# Reading a Nanobody Interface: One Aromatic Ring and Its Neighbors

At the tip of this binder's third loop sits a phenylalanine whose ring rests in a greasy patch of the target, touching two isoleucines and three valine, glutamine and isoleucine neighbors. Around it, the other loops meet a more mixed surface of small residues, polar groups and charge. How much does each part of that contact matter, and what chemistry suits it?

The target is a DUF167 domain-containing protein from the bacterium Anaerolinea thermolimosa, and the binder is a nanobody. Every structure and every binding effect here is computed, not measured, so whether any of these designs really binds is unknown.

Target sequence: MKMRKNKASRFHDGQAGAAITVSVTQNASRNEIHAVQENGLIEVRLTEKNPGRVNEALLAFLGGILGGAAHPLEIVAGIQSSEKLVTILGLSAEQVQEKILAQIPHQ

Starting nanobody: QVQLQESGGGLVQAGGSLRLSCAASGSTSGILAMGWYRQAPGKQREFVAISFGRSTEYAGSVKGRFTISRDNAKNTVYLQMNSLEPEDTAVYYCNVLKGFFSYWGQGTQVTVSA

Predicted complex (target, then binder):
Amino acid sequence: MKMRKNKASRFHDGQAGAAITVSVTQNASRNEIHAVQENGLIEVRLTEKNPGRVNEALLAFLGGILGGAAHPLEIVAGIQSSEKLVTILGLSAEQVQEKILAQIPHQ
Amino acid sequence: QVQLQESGGGLVQAGGSLRLSCAASGSTSGILAMGWYRQAPGKQREFVAISFGRSTEYAGSVKGRFTISRDNAKNTVYLQMNSLEPEDTAVYYCNVLKGFFSYWGQGTQVTVSA
Repeated sequence: MKMRKNKASRFHDGQAGAAITVSVTQNASRNEIHAVQENGLIEVRLTEKNPGRVNEALLAFLGGILGGAAHPLEIVAGIQSSEKLVTILGLSAEQVQEKILAQIPHQ
Repeated sequence: QVQLQESGGGLVQAGGSLRLSCAASGSTSGILAMGWYRQAPGKQREFVAISFGRSTEYAGSVKGRFTISRDNAKNTVYLQMNSLEPEDTAVYYCNVLKGFFSYWGQGTQVTVSA
């Protein structure tokens, strides 16, 4: 099979899913998806203040949006950076896009 | 629509080197990540390397031997493969993430003989 749109198996030993890119701002007034840039970069704001806990907070927040334990998430690049690549098992790119965009008023 | 063209595959003896290239064309503005995967006969496709912003990541089996790099002006990603082993034999696929969607090349064969 030619793999024209199968993203998640590339980051998770061949398991199916999707990938998203996020830019995280800490120490915000609330957890939110603030915007999605034209190139697809998702601007995420988190209340977490401790840099050592931001990745855990990000994954918990995104997990609540994307379906919890049924769809495991992993940061596969950018562990030490505000810009991070996150994979999601068991959802297509279309499903992830829909769920993320639903979080933004006036989409 | 992003089209990907891989090149640089071939036959090489163990211990040798190859450099793979993948040029992206079409709607290439806003490409967020570029990377390489491989699939050996009878095996699942596996991650090799990815470039995302200033970050790079490698599969453990290639760390120290392979180097990914990008030329953003040419929308091209490279994989420098040194100290090749027969176990590196596979079809190598370029992958590009733009928006929420990935795009794949057709693959280039790398064969490492003992």

Residues are numbered sequentially along each chain as shown, not by an antibody scheme. Each variant is built on the running best, which is replaced only when a variant is predicted to be better.

## The second loop beside Glu83, and the tip of the third

What happens if a negative charge goes into the second loop, with Gly53→Glu? In the starting design, binder Gly53 has no steady contact with the target. The mutation is predicted to impair binding severely, so the start remains the running best. Glu53 lands near the target's Glu83, and the binder shifts in its site. Two like charges close together are a likely cost, even though binder Glu57 gains a hydrogen bond to the backbone of target Gly78.

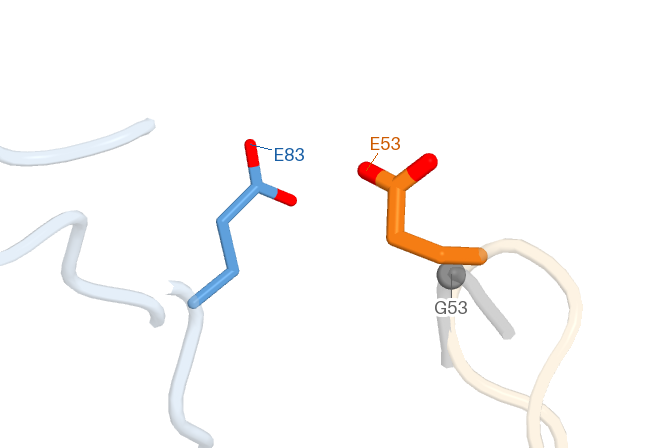
Close-up of Gly53→Glu near target Glu83, with the old side chain gray, the new one orange and the target's residues blue. Here and below, any dashes link polar atoms that lie close in one sampled model; the discussion ignores those that don't recur across predictions.

Can the third loop be rebuilt with Leu97→Pro + Gly99→Leu + Phe100→Asp? Leu97 makes only slight contacts, Gly99 pairs backbone to backbone with target Asn39, and Phe100 fills the patch formed by the target's Ile20, Val36, Ile42, Val96, Gln97 and Ile100. Computed binding goes down by a large margin, and the running best is unchanged. The binder adopts a different pose: Leu99 now covers Val36, Ile100 and Leu101, while Asp100 just grazes Gln97. A charged side chain probably suits that nonpolar patch poorly, though three mutations share the result.

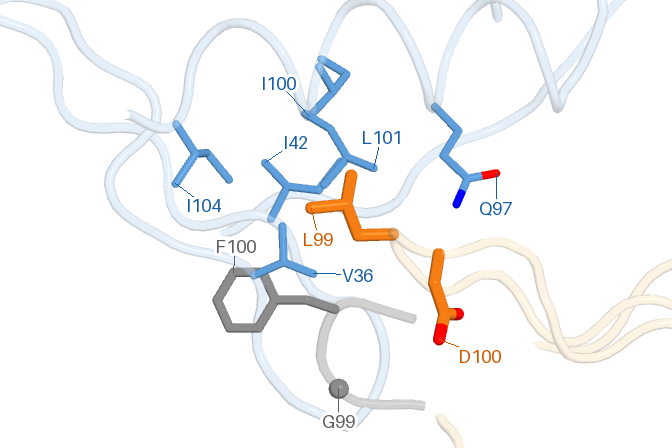
Close-up of Phe100→Asp and Gly99→Leu, the old binder laid onto the new pose, with target residues Val36, Ile42, Gln97, Ile100, Leu101 and Ile104.

What of one mutation in each loop, Leu32→Gly + Phe52→Asp + Phe101→Tyr? Leu32 touches the target's Thr21, Asn39 and Gly40; Phe52 lies over Thr21, Ala77, Glu83, Lys84 and Leu85; Phe101 rests against Ala93, Glu94 and Gln97. The predicted effect is strongly negative, and the start is kept. The model cannot place this variant reliably, so its new contacts can't be read. Losing two nonpolar side chains at once is a plausible cause, but the mutations can't be separated.

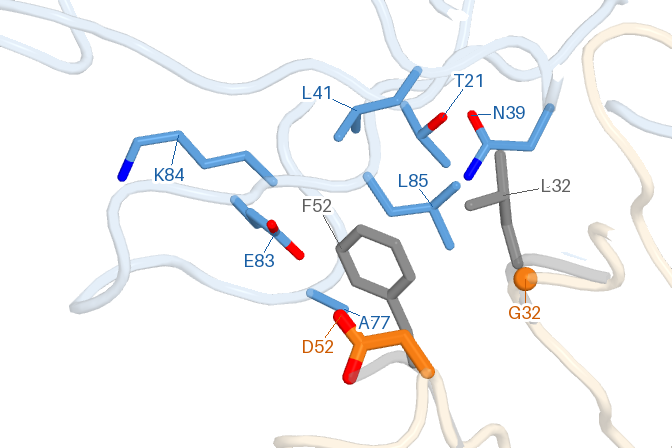
Close-up of Phe52→Asp and Leu32→Gly, the variant laid onto the earlier design's pose, with target residues Thr21, Asn39, Leu41, Ala77, Glu83, Lys84 and Leu85.

## Phe52 and the small serines

Does Phe52 need its ring, or will a flexible nonpolar chain do, as in Phe52→Met? The ring spans Thr21, Ala77, Glu83, Lys84 and Leu85 on the target. Predicted affinity falls plainly, and the running best stays put. Met52 still meets Glu83, Lys84 and Leu85 but gives up Thr21 and Ala77, and the pose shifts. The narrower side chain probably covers less of this surface.

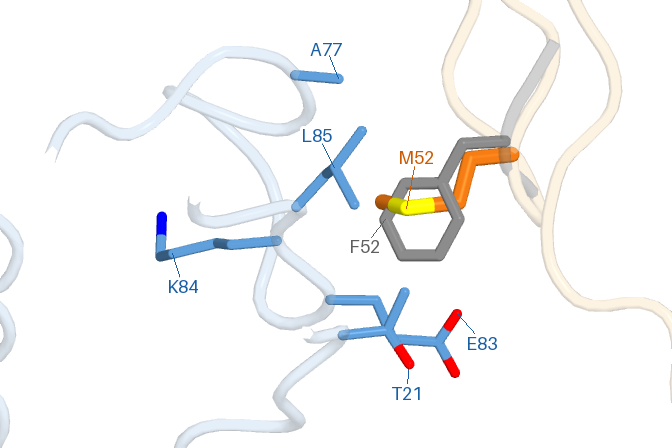
Close-up of Phe52→Met with target residues Thr21, Ala77, Glu83, Lys84 and Leu85.

Could a larger side chain at the end of the third loop find something to hold, as in Ser102→His? Ser102 has no steady partner on the target. This mutation is predicted to be deleterious, by a clear but not extreme amount, and it is not carried forward. His102 does gain a contact with target Ala19, so the contacts alone don't explain the loss.

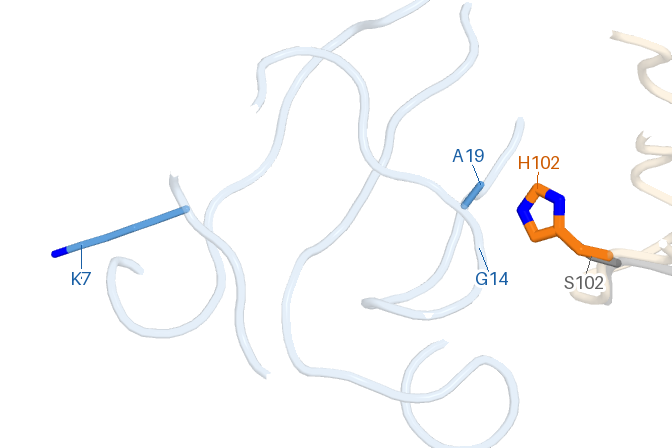
Close-up of Ser102→His with target residues Lys7, Gly14 and Ala19.

What if bulk is moved around, with Ser55→Arg + Phe100→Gly + Ser102→Phe? Ser55 only brushes the target's Ala77 and Gly78, Phe100 fills its greasy patch, and Ser102 is still without a steady contact. Computed binding drops sharply, leaving the start in place. No trustworthy pose emerges for the variant. Removing the whole ring at position 100 likely leaves the patch uncovered, but the other two mutations may contribute.

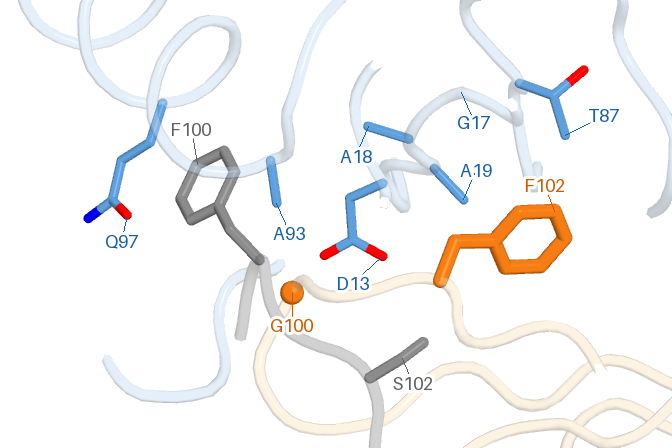
Close-up of Phe100→Gly and Ser102→Phe with target residues Asp13, Gly17, Ala18, Ala19, Thr87, Ala93 and Gln97.

Is the hydroxyl of Ser55 dispensable, as Ser55→Ala would test? The serine has only those faint contacts with Ala77 and Gly78. The variant is predicted to bind worse, and the running best holds. Ala55 has no steady contact, the pose shifts, and binder Trp104 picks up target His12. Losing a polar group may matter here, though such slight contacts make that a cautious reading.

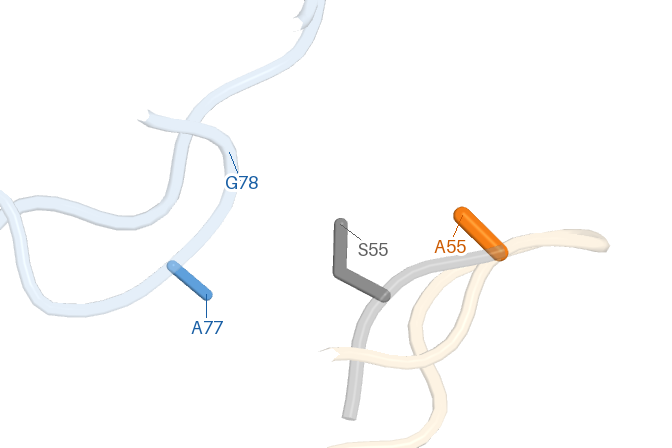
Close-up of Ser55→Ala with target residues Ala77 and Gly78.

## The polar rim: positions 30, 55 and 57

Can three modest changes along the rim work together, with Gly30→Asn + Ser55→Thr + Glu57→Asp? Gly30 grazes target Asn39, Ser55 brushes Ala77 and Gly78, and Glu57 lies against Ala77. Together they are predicted to improve binding, and this variant becomes the running best. Asn30 now sits firmly against Asn39, Thr55 lightly meets Ser81 and Glu83, and Asp57 keeps Ala77 while bonding to the backbone of Gly78. The pose shifts too, bringing binder Leu32 onto Leu41. Added polar contacts are a likely help, but no single mutation can claim the gain.

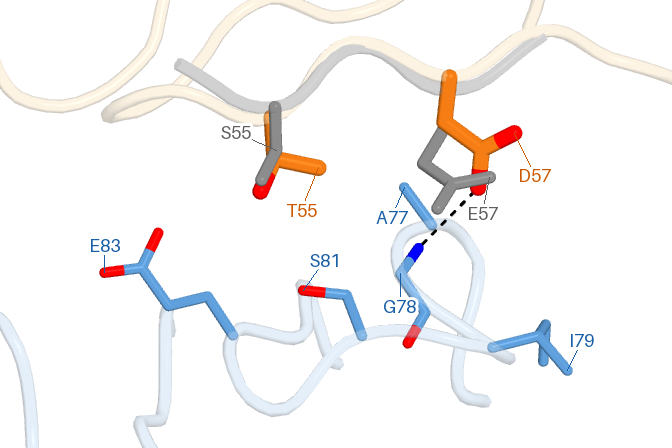
Close-up of Glu57→Asp and Ser55→Thr, the old binder laid onto the new pose, with target residues Ala77, Gly78, Ile79, Ser81 and Glu83.

How particular is the patch about its aromatic ring, if the mutation is Phe100→Tyr? Phe100 still touches Ile20, Val36, Ile42, Val96, Gln97 and Ile100. The answer is a large predicted loss of affinity, and the three-mutation design is retained. Tyr100 keeps most of those contacts, swapping Val36 for Ala93. The added hydroxyl is probably unwelcome among mostly nonpolar neighbors.

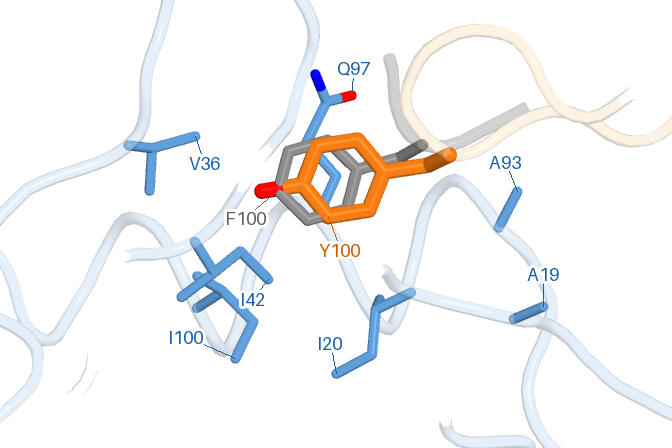
Close-up of Phe100→Tyr with target residues Ala19, Ile20, Val36, Ile42, Ala93, Gln97 and Ile100.

What do two new tyrosines and an amide do, as Leu32→Tyr + Asp57→Tyr + Phe100→Asn? Leu32 covers the target's Thr21 and Leu41, Asp57 bonds to the backbone of Gly78 and touches Ala77, and Phe100 occupies its patch. Binding is predicted to suffer greatly, and the running best survives. The pose is too uncertain to interpret. A polar Asn100 is a likely problem in that patch, but the tyrosines could also be at fault.

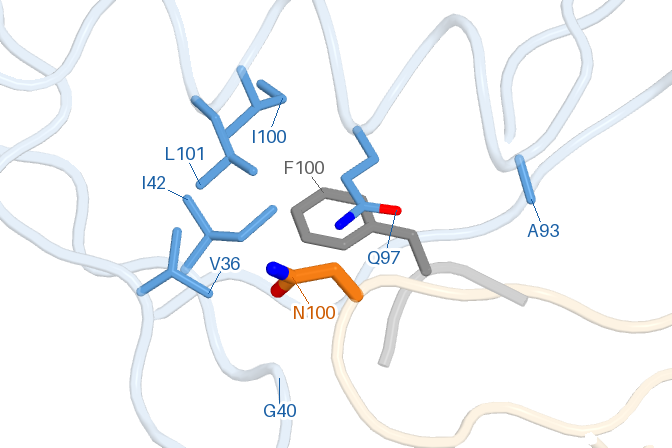
Close-up of Phe100→Asn with target residues Val36, Gly40, Ile42, Ala93, Gln97, Ile100 and Leu101.

Does one more carbon at the rim matter, with Asn30→Gln? Asn30 rests on target Asn39. The mutation is predicted to be neutral, so Asn30 is kept. Gln30 reaches Glu38 as well as Asn39, yet the wider contact brings no computed benefit. The two side chains carry the same amide, which may be why they perform alike.

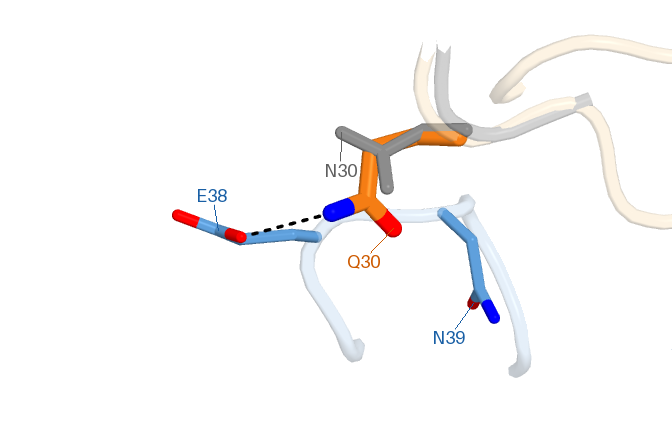
Close-up of Asn30→Gln with target residues Glu38 and Asn39.

## The third loop and the second, revisited

Will a smaller nonpolar side chain serve at the tip if tyrosines flank it, as in Lys98→Tyr + Phe100→Val + Ser102→Tyr? Lys98 grazes target Asn39, Phe100 fills the patch, and Ser102 lightly meets Phe11 and Ala19. Predicted affinity falls far, and nothing is carried forward. The variant has no dependable pose. Valine is nonpolar but much smaller than phenylalanine, so it likely fills the patch less well; the tyrosines remain possible culprits.

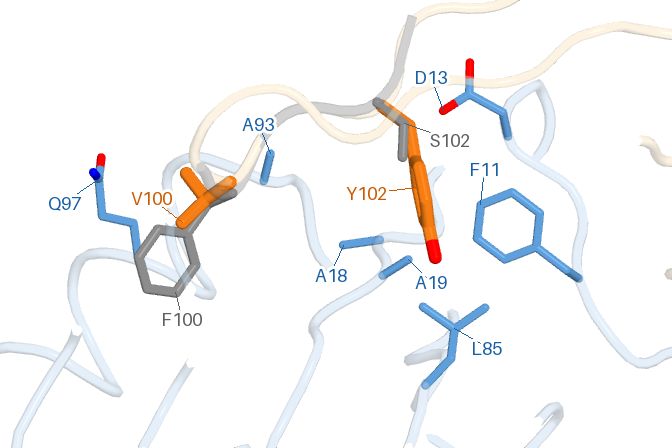
Close-up of Phe100→Val and Ser102→Tyr, the variant laid onto the earlier design's pose, with target residues Phe11, Asp13, Ala18, Ala19, Leu85, Ala93 and Gln97.

Can methionine work at position 52 in the newer setting, with Leu32→Pro + Phe52→Met + Asp57→Glu? Leu32 touches Thr21 and Leu41; Phe52 covers Thr21, Glu83, Lys84 and Leu85; Asp57 holds Ala77 and the backbone of Gly78. The combined effect is predicted to be negative, plainly so, and the running best stands. Glu57 keeps both of Asp57's contacts. Pro32 moves to Asn39, while Met52 loses Thr21 and gains Ala77. Less nonpolar cover from positions 32 and 52 is a possible reason, not an isolated one.

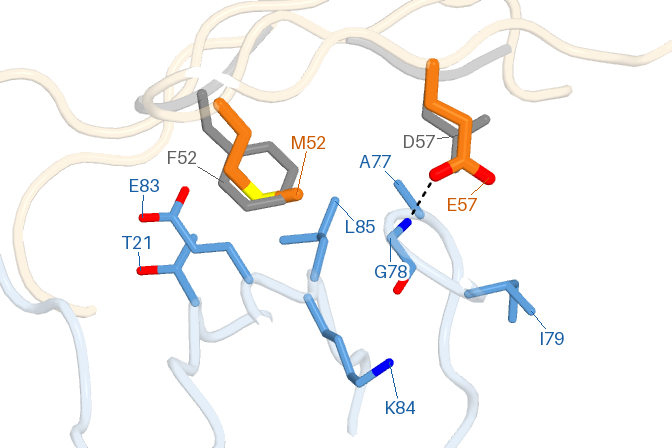
Close-up of Phe52→Met and Asp57→Glu with target residues Thr21, Ala77, Gly78, Ile79, Glu83, Lys84 and Leu85.

Does Gly53→Glu behave the same way now that positions 30, 55 and 57 have changed? Gly53 here grazes target Glu83. This time computed binding goes up, and Glu53 joins the running best. It still sits near the like charge of Glu83, but it also hydrogen-bonds to Asn39, and its backbone bonds to Glu83. Those bonds probably offset the repulsion. The same mutation can thus change sign with its surroundings.

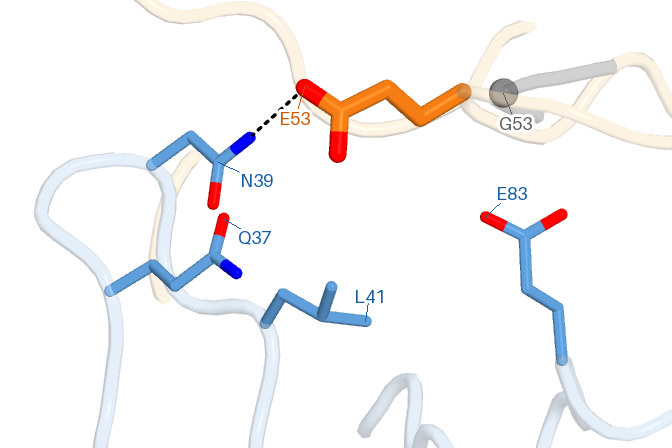
Close-up of Gly53→Glu with target residues Gln37, Asn39, Leu41 and Glu83.

What if the charges are rearranged, with Phe52→Glu + Glu53→Arg + Asp57→Pro? Phe52 spans Thr21, Ala77, Glu83, Lys84 and Leu85, Glu53 has the bonds just described, and Asp57 bonds to the backbone of Gly78. The variant is predicted to be far worse, and it is dropped. Its placement is unreliable. Proline cannot supply Asp57's side-chain bond, which may be part of the loss, alongside the missing ring at position 52.

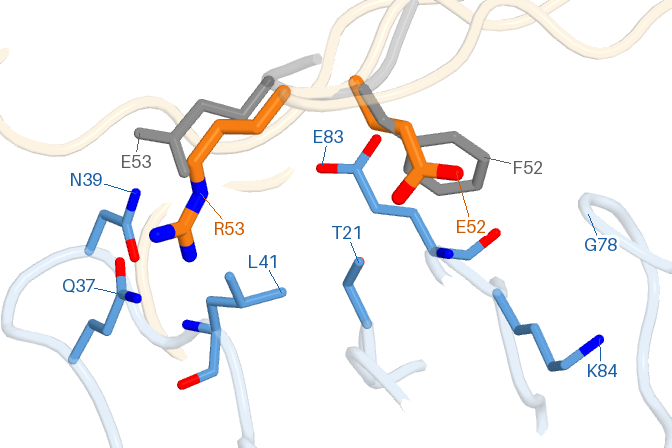
Close-up of Phe52→Glu and Glu53→Arg, the variant laid onto the earlier design's pose, with target residues Thr21, Gln37, Asn39, Leu41, Gly78, Glu83 and Lys84.

## Around Phe11, Ser81 and Thr21

Can the end of the third loop tolerate a rigid residue, Ser102→Pro? Ser102 now rests on target Phe11. The predicted effect is strongly negative, and serine stays. Pro102 loses Phe11 and merely skims Gly14. The lost contact may contribute, but it seems small for so large a drop.

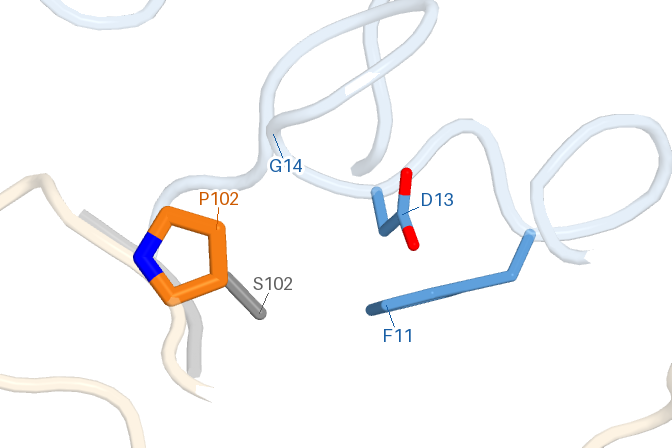
Close-up of Ser102→Pro with target residues Phe11, Asp13 and Gly14.

Would a positive charge near Glu83 help, through Thr55→Arg? Thr55 hydrogen-bonds to target Ser81 and Glu83, and its backbone bonds to Glu83 too. Predicted affinity falls heavily, so Thr55 remains. Arg55 touches only Ser81, and binder Phe52 loses Ala77 and Leu85. The larger side chain probably disrupts a close fit, and its opposite charge doesn't win a contact with Glu83.

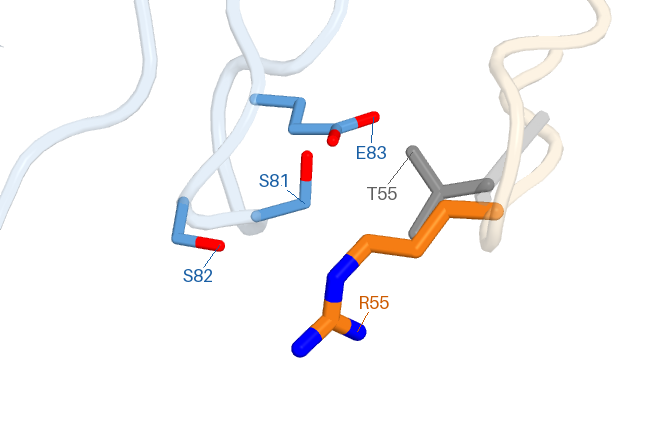
Close-up of Thr55→Arg with target residues Ser81, Ser82 and Glu83.

Is there room for a slightly larger side chain in the first loop, with Ala33→Thr? Ala33 has no steady contact with the target. The mutation is predicted to be beneficial, and the running best now includes it. Thr33 touches target Thr21, while binder Leu97 gains Ala19 and Ile20 and Phe52 gains Gly78. A little extra size likely fills space beside Thr21.

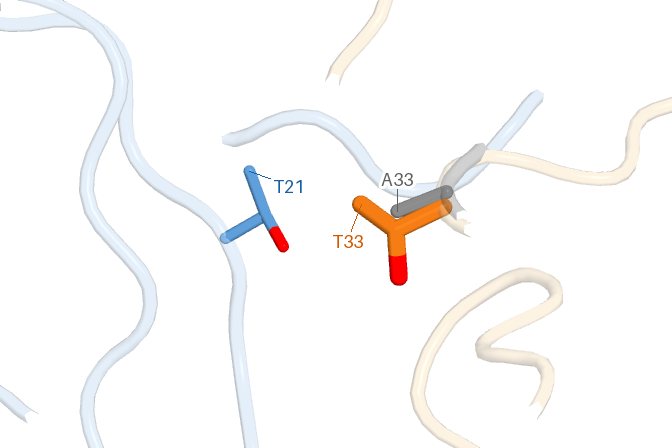
Close-up of Ala33→Thr with target residue Thr21.

Does position 30 need to be polar, as Asn30→Phe asks? Asn30 hydrogen-bonds to target Glu38 and touches Asn39. Computed binding is essentially unchanged, so the mutation isn't adopted. Phe30 touches both residues without the hydrogen bond. Its broader nonpolar surface may make up for that loss.

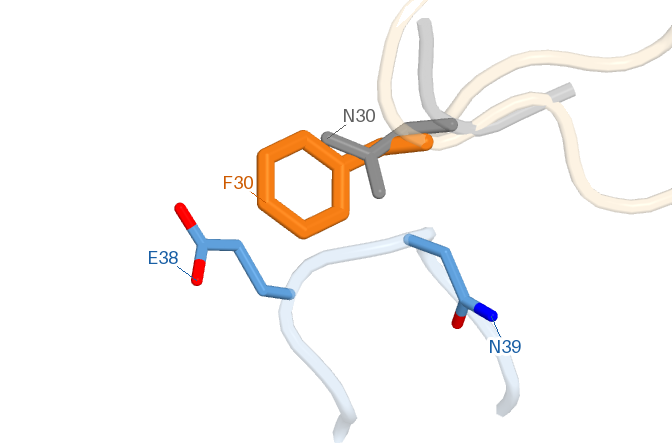
Close-up of Asn30→Phe with target residues Glu38 and Asn39.

## The finished interface

The overall best is the design carrying Gly30→Asn, Ala33→Thr, Gly53→Glu, Ser55→Thr and Glu57→Asp. It is predicted to bind far better than the start, with a confidently modelled interface.

Final nanobody: QVQLQESGGGLVQAGGSLRLSCAASGSTSNILTMGWYRQAPGKQREFVAISFERTTDYAGSVKGRFTISRDNAKNTVYLQMNSLEPEDTAVYYCNVLKGFFSYWGQGTQVTVSA

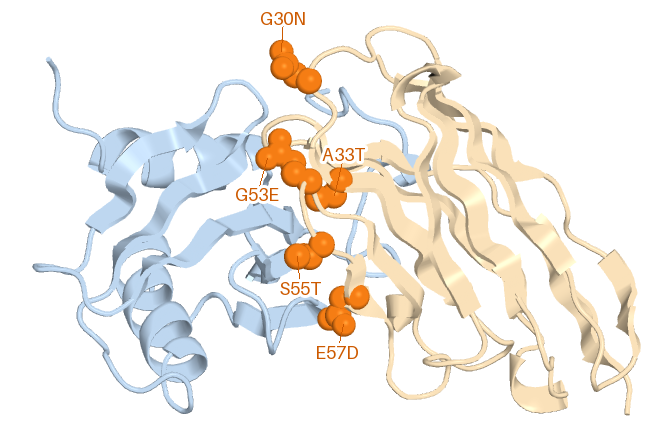
The whole final complex, with the target pale blue, the binder pale orange and the side chains that differ from the start shown as orange spheres.

## What this target wants from a binder

The predictions favor a phenylalanine at binder position 100, set in the patch around the target's Ile20, Val36, Ile42, Val96, Gln97 and Ile100. Tyrosine alone is costly there, and every variant with aspartate, glycine, asparagine or valine also fares far worse, though always in company. Phenylalanine is likewise favored at position 52, over Thr21, Ala77 and Leu85: methionine is weaker on its own, and the acidic replacements fail within combinations.

Along the rim, small polar side chains look best. Threonine at 55 suits Ser81 and Glu83, whereas arginine is a poor choice. An acid at 57 can reach the backbone of Gly78, but whether aspartate beats glutamate is never isolated. Glutamate at 53 pays only in the later background, so it should be judged together with its neighbors.

Threonine at 33 is a modest, well-isolated gain beside Thr21. Leucine at 32 is worth keeping, although its replacements are tested only in groups. Position 30 is forgiving: asparagine, glutamine and phenylalanine are predicted to be about equal. At 102, the small serine is favored, since histidine and proline each impair computed binding and the larger aromatics appear only in failing combinations. The broad advice is to keep the two rings, keep the rim compact and polar, and avoid putting polar groups into the greasy patch or bulk where the fit is close.